# Mutating a minibinder against a ClbS/DfsB family protein

The target is a ClbS/DfsB family four-helix bundle protein from Chloroflexota: MPRVTNKQQLLDDASLSLSKLNTFLETLTSQEWEMEGIVGEWSVKDVLAHLAEWHQMVLGWYQAGLRGETPSVPAPGYTWRTLPDLNQSIYEKHHQRPLQEIRNWFLTSDQECITTVKSISEEDLFIRGLYPWMNNNALAAYFSANLSSHYTWALKEIKRGINQKRKNKLK

The starting binder has 66 residues: MKIDLEEFEDALKIGMMGSGILNEKTFYEAAKKAYRMVKGDNDAPVDEEELREAVKLFKKKLEEEQ

Here is the predicted structure of the unmutated complex.
Amino acid sequence: MPRVTNKQQLLDDASLSLSKLNTFLETLTSQEWEMEGIVGEWSVKDVLAHLAEWHQMVLGWYQAGLRGETPSVPAPGYTWRTLPDLNQSIYEKHHQRPLQEIRNWFLTSDQECITTVKSISEEDLFIRGLYPWMNNNALAAYFSANLSSHYTWALKEIKRGINQKRKNKLK
Amino acid sequence: MKIDLEEFEDALKIGMMGSGILNEKTFYEAAKKAYRMVKGDNDAPVDEEELREAVKLFKKKLEEEQ
Repeated sequence: MPRVTNKQQLLDDASLSLSKLNTFLETLTSQEWEMEGIVGEWSVKDVLAHLAEWHQMVLGWYQAGLRGETPSVPAPGYTWRTLPDLNQSIYEKHHQRPLQEIRNWFLTSDQECITTVKSISEEDLFIRGLYPWMNNNALAAYFSANLSSHYTWALKEIKRGINQKRKNKLK
Repeated sequence: MKIDLEEFEDALKIGMMGSGILNEKTFYEAAKKAYRMVKGDNDAPVDEEELREAVKLFKKKLEEEQ
């Protein structure tokens, strides 16, 4: 994840990585969407819920900063040391939700992140430490991590898991 | 050449977010990317000893958090 250097690059990278992810997702059967064990114990649906929850989290941190508040980062009751526990709790919270609900949520949460990035001035997007919760990072880094970087990770892992399951089925 | 450890730690936390499920492999990849980000070159050769020491210090710092 290189540092992006301008807003248009951030948006272009997000758009391209999302397009690649969606292109692969369009090849999935309904069974493959909900098959467990695709990425660790997660299904493809669980991966999308994970992406959507992190969209909501980064948006919440940004909104708290706008209000002059300091959110608990990464989340209330969690630290960077316990990030795996946070991610497990996100999985458990959403795992039982219907596939179509999760797919719609991912679509909406991605669009909300894009709309928000477009609304942030170029200057504010790249000021390191604009809000206290950011330490020495820029908003652009937080959004890029939860857009292009996250989508690139998701595509790689989903492809690996789905391709392995498809191979085993042919045996 | 020594990297700025605070900058590395900040970049690594960003990378941990973008890596989804963290395991030893994905954490190591995030750490290499953070190292290269601090160097300012996505293709910078990784000094493995320097990286290992920076990761060790980061993990130690994480253990001190509550």

The target site includes aromatic residues (Trp54, Trp61, Trp80, Tyr142), a hydrophobic patch (Val39, Trp42, Trp153), an asparagine loop (Asn135 to Asn137) and several arginines. All structures and effects are computed, and none is experimentally confirmed.

Each trial mutates the incumbent, the best binder so far. Contact partners are target residues.

## Aspartate 10 to leucine, methionine 16 to aspartate, isoleucine 21 to threonine

Problem: How do these mutations in helix 1 and the following loop fare?

Solution: They are predicted to diminish binding greatly. Binder Leu10 trades hydrogen bonds with the asparagine loop for packing, the smaller Thr21 leaves the hydrophobic patch, and the binder shifts. Either loss could matter.

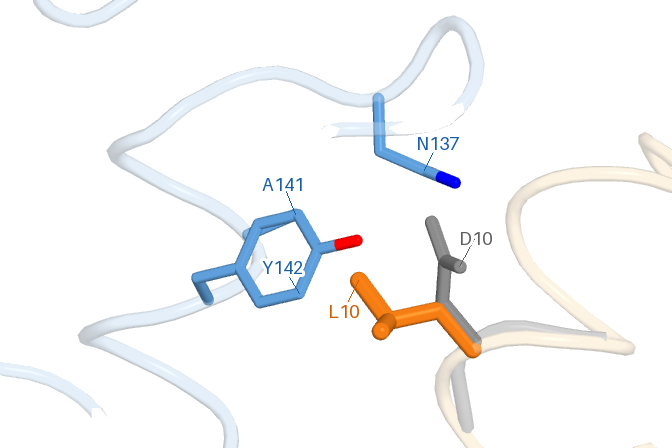
Aspartate 10 (gray, overlaid on the new pose) to leucine (orange), with target Asn137, Ala141 and Tyr142 (blue). In every panel, a dashed line is a polar contact in that particular model; the text counts only contacts that most of the models share.

## Serine 19 to tyrosine

Problem: What does an aromatic ring do in this loop?

Solution: The predicted effect is positive, and the mutation is kept. A backbone hydrogen bond to Trp153 gives way to packing against it, which plausibly suits two aromatic side chains. Binder Gly20 also gains a backbone hydrogen bond to Asn87.

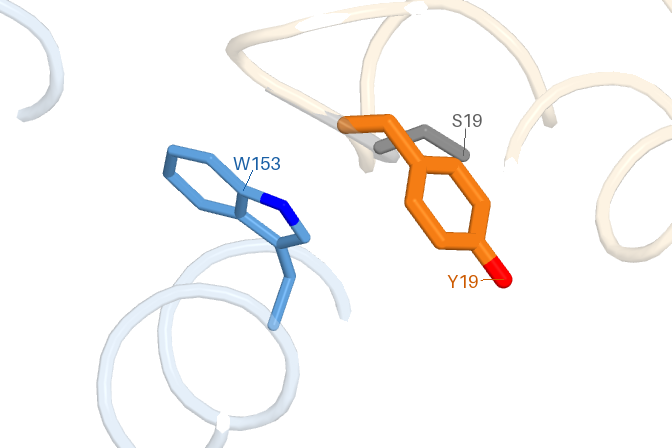
Serine 19 to tyrosine, with target Trp153.

## Isoleucine 14 to valine, glycine 40 to glutamate, asparagine 42 to aspartate

Problem: What follows from trimming a helix 1 side chain and adding two loop acids?

Solution: The trio is predicted to boost binding and carries forward. Binder Glu40 adds a salt bridge to Arg128 and a backbone hydrogen bond to Arg3, while Val14 and Asp42 keep their predecessors' partners. No single mutation can be credited.

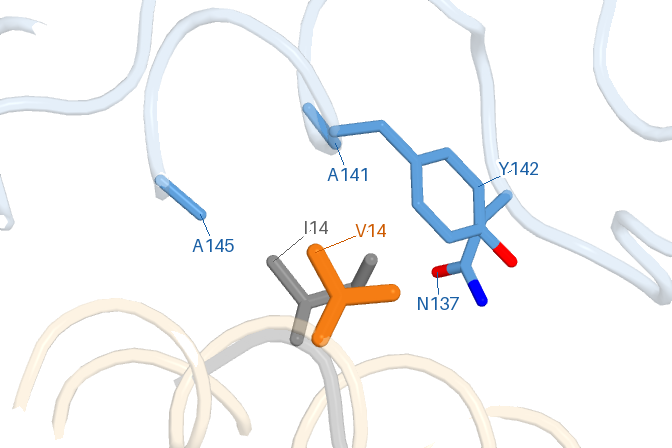
Isoleucine 14 to valine, with target Asn137, Ala141 and Tyr142.

## Lysine 13 to isoleucine

Problem: Does a branched hydrocarbon suit this helix 1 position?

Solution: The predicted effect is negative. Both side chains rest against Trp80, so that contact does not explain it. Hydrogen bonds lost elsewhere, from binder Asp10 to Asn136 and binder Glu40 to Arg3, may contribute.

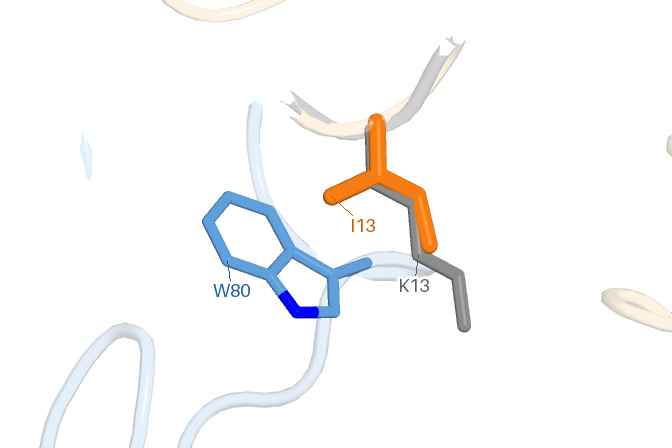
Lysine 13 to isoleucine, with target Trp80.

## Aspartate 10 to glutamine, glutamate 63 to glutamine, glutamine 66 to histidine

Problem: What if two helical acids become amides and the last residue changes?

Solution: This is predicted to diminish binding. Binder Gln10 hydrogen-bonds to Asn135 instead of Asn136, while positions 63 and 66 only graze the target before and after. The shorter aspartate may fit the asparagine loop better.

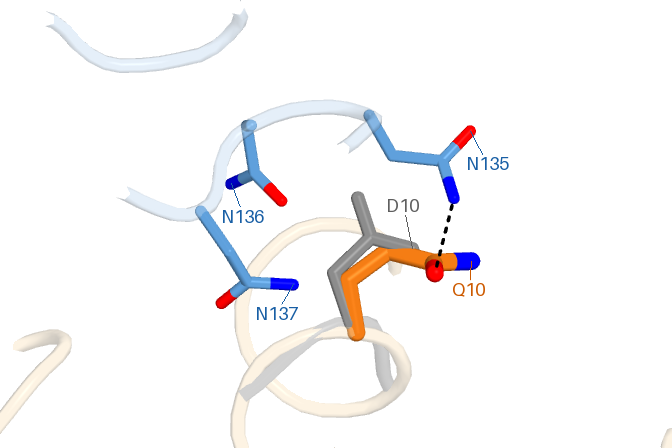
Aspartate 10 to glutamine, with target Asn135, Asn136 and Asn137.

## Methionine 17 to glutamate, glutamate 29 to valine, leucine 62 to valine

Problem: How does one mutation in each helix play out?

Solution: The predicted effect is negative. Binder Glu17 keeps methionine's four aromatic partners and adds a hydrogen bond to Asn146, but burying a charge may cost more than that bond repays. Binder Val62 retains Trp80 and Arg81, and Val29 has no lasting contact, though either could contribute.

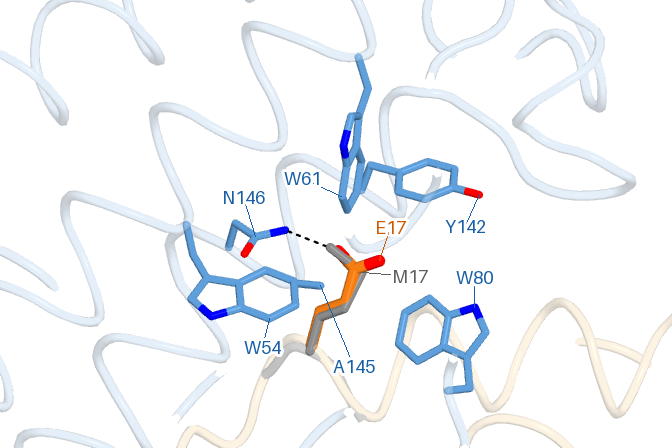
Methionine 17 to glutamate, with target Trp54, Trp61, Trp80, Tyr142 and Asn146.

## Leucine 62 to aspartate

Problem: What does an acid in helix 3 do near target Arg81?

Solution: It is predicted to diminish binding. Leucine lies against both Trp80 and Arg81, whereas aspartate touches only Arg81 and forms no salt bridge. Losing nonpolar cover for the tryptophan is a likely cost.

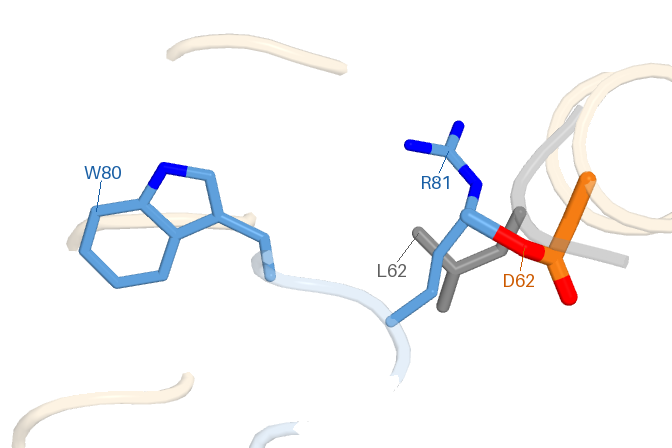
Leucine 62 to aspartate, with target Trp80 and Arg81.

## Aspartate 10 to glutamate, alanine 11 to methionine, lysines 13 and 33 to arginine

Problem: What happens when side chains in helices 1 and 2 grow without changing charge?

Solution: The predicted effect is strongly negative. The binder shifts: its residue 10 leaves the asparagine loop for Ser149, residue 13 loses Trp80, and residue 33 moves from Ser149 to Glu157. Preserving charge need not preserve fit.

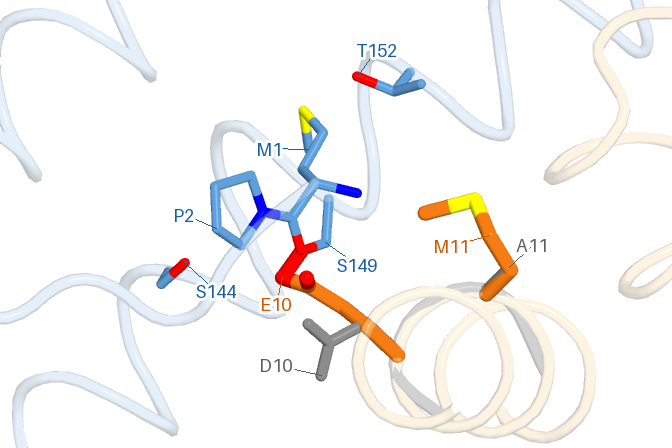
Aspartate 10 to glutamate and alanine 11 to methionine, old binder overlaid on the new pose, with target Ser144, Ser149 and Thr152.

## Methionine 17 to alanine, lysine 32 to arginine, valine 38 to alanine, glutamate 40 to glycine

Problem: How do three smaller residues and a conservative helix 2 swap fare?

Solution: Together they are predicted to diminish binding. Binder Ala17 no longer reaches Trp61 or Tyr142, probably leaving the aromatic pocket underfilled. Binder Gly40 also gives up Arg3 and Arg128, so the cause may be shared.

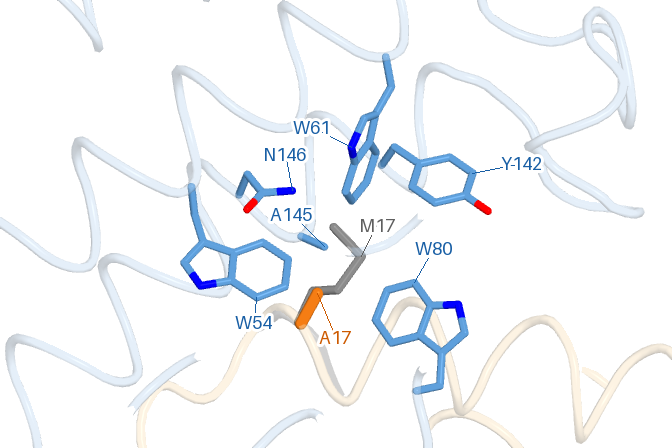
Methionine 17 to alanine, with target Trp54, Trp61, Trp80 and Tyr142.

## Methionine 37 to lysine

Problem: What does a positive charge do here in helix 2?

Solution: The predicted effect is about neutral, and the incumbent stays. Methionine's packing against Arg3 is replaced by glancing contact with Asn137 and Ala141, suggesting that this packing contributes little.

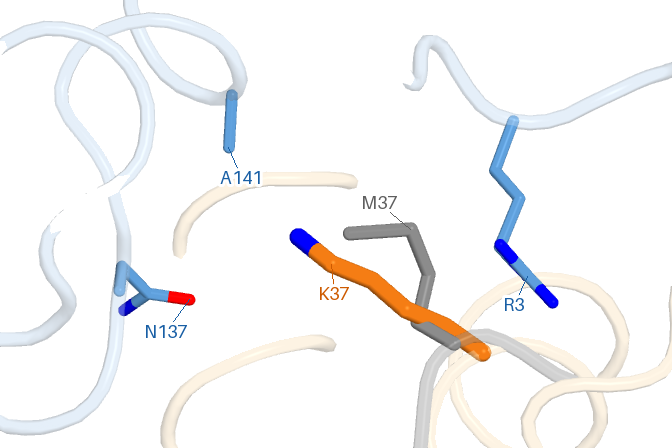
Methionine 37 to lysine, with target Arg3, Asn137 and Ala141.

## Lysine 13 to glutamate, valine 14 to isoleucine, tyrosine 19 to asparagine, glycine 20 to proline

Problem: What comes of reworking helix 1 and the adjoining loop?

Solution: Binding is predicted to diminish sharply. Binder Asn19 scarcely reaches Trp153, and Pro20 gains packing but loses glycine's hydrogen bond to Asn87. Positions 13 and 14 keep their partners, which hints at the loop, although binder Glu7 also loses its salt bridge to Arg128.

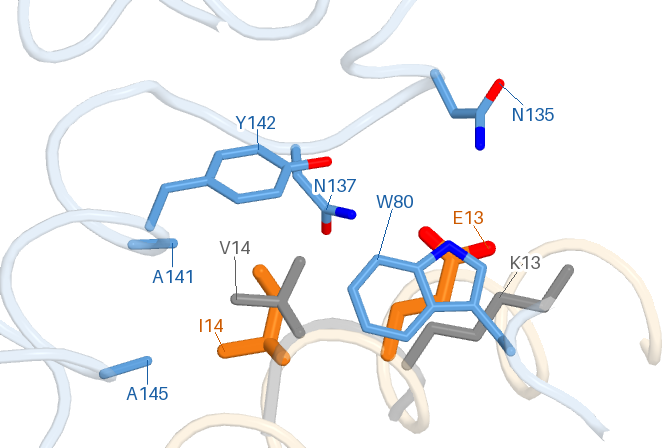
Valine 14 to isoleucine and lysine 13 to glutamate, with target Trp80, Asn137, Ala141 and Tyr142.

## Glutamate 40 to glutamine

Problem: Does this loop residue's charge matter?

Solution: Predicted binding is essentially unchanged, and glutamate stays. Glutamine loses the salt bridge to Arg128 but keeps the backbone hydrogen bond to Arg3, so this bridge appears dispensable.

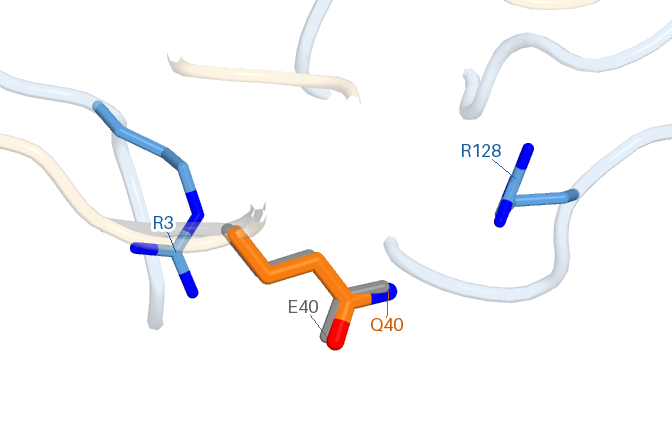
Glutamate 40 to glutamine, with target Arg3 and Arg128.

## Glutamates 7 and 40 to glutamine, valine 14 to threonine, glutamate 65 to lysine

Problem: What if three acids go and helix 1 gains a hydroxyl?

Solution: The predicted effect is large and negative. Both salt bridges to Arg128 disappear, and binder Thr14 brings a polar group to valine's place beside Ala141 and Tyr142. Losing one bridge is tolerated in the previous trial, but losing both may not be.

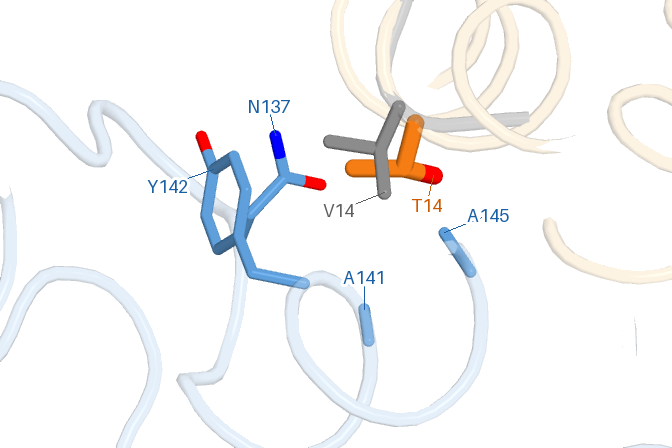
Valine 14 to threonine, with target Asn137, Ala141 and Tyr142.

## Valine 14 to isoleucine, glycine 18 to phenylalanine, aspartate 41 to serine, glutamate 63 to aspartate

Problem: How does a bulkier helix 1 fare alongside two polar swaps?

Solution: The set is predicted to diminish binding greatly. Binder Phe18 packs widely, including against His150 and Trp153, which glycine only brushes, but the binder docks differently. The original arrangement may lack room for the ring.

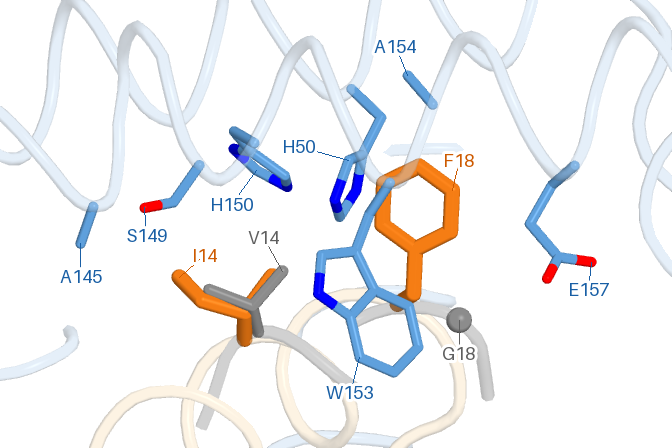
Glycine 18 to phenylalanine and valine 14 to isoleucine, old binder overlaid on the new pose, with target His50, His150 and Trp153.

## Lysine 2 to serine, methionine 17 to glutamine, isoleucine 21 to leucine, asparagine 23 to threonine

Problem: What does an amide in helix 1 do together with three loop mutations?

Solution: The combination is predicted to boost binding and becomes the incumbent. Binder Gln17 keeps the aromatic contacts and hydrogen-bonds to Asn146, like glutamate but presumably without the cost of buried charge. Binder Leu21 retains the hydrophobic patch, and positions 2 and 23 have no stable contacts. Individual contributions remain unresolved.

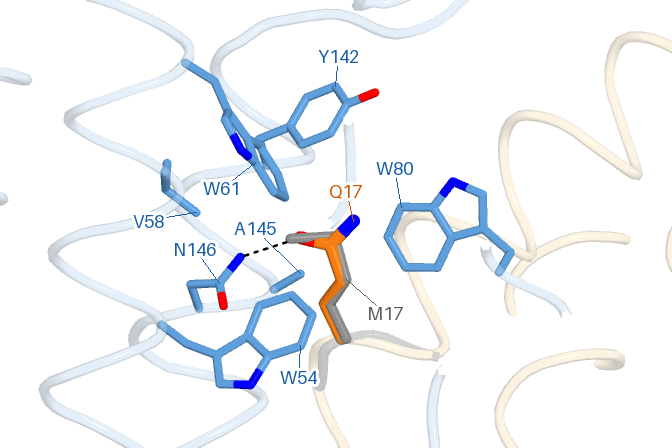
Methionine 17 to glutamine, with target Trp54, Trp61, Trp80, Tyr142 and Asn146.

## Leucine 21 to tyrosine

Problem: Does a ring at this loop position suit the hydrophobic patch?

Solution: The predicted effect is strongly negative. Tyrosine keeps Val39, Trp42 and Trp153 and adds target Gly40, so the contacts do not explain the drop. Its bulk or hydroxyl may fit poorly.

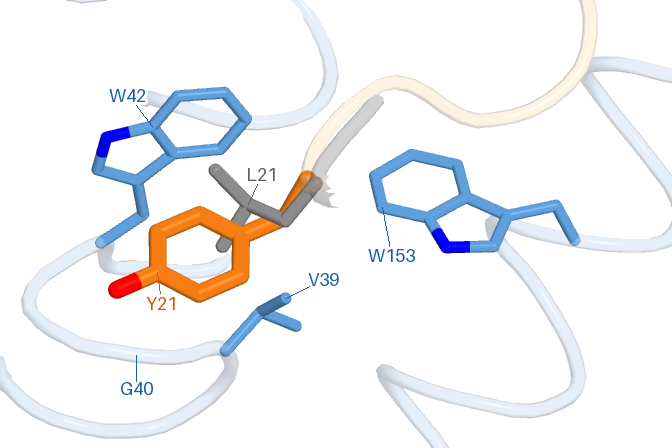
Leucine 21 to tyrosine, with target Val39, Gly40, Trp42 and Trp153.

## What this target wants

The best design, with far better predicted binding than the start, carries Ser2, Val14, Gln17, Tyr19, Leu21, Thr23, Glu40 and Asp42: MSIDLEEFEDALKVGMQGYGLLTEKTFYEAAKKAYRMVKEDDDAPVDEEELREAVKLFKKKLEEEQ

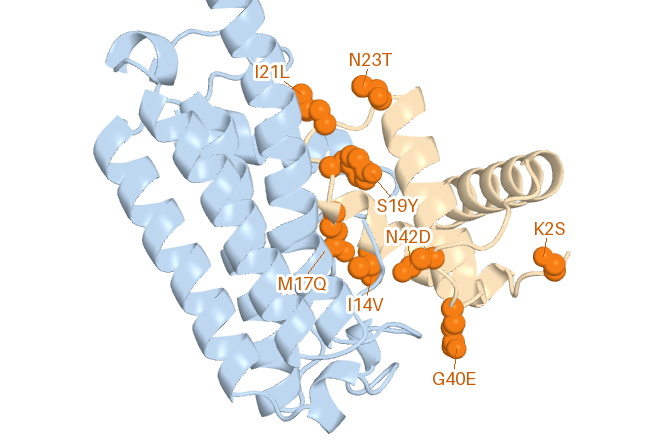
The final complex, with the target pale blue, the binder pale orange and mutated side chains as orange spheres.

The predictions favor a long, uncharged side chain at binder position 17 that fills the aromatic pocket and reaches Asn146. Around it, they favor binder Tyr19 against Trp153, aliphatic residues at 14, 21 and 62, and lysine at 13. Polar support comes from binder Asp10 at the asparagine loop and probably at least one acid facing Arg128.

They argue against isoleucine at 13, tyrosine at 21 and aspartate at 62. Less certainly, since these mutations come in groups, they disfavor replacing binder Asp10, Gly18 or Gly20, putting threonine at 14 or 21, and making position 17 tiny or acidic.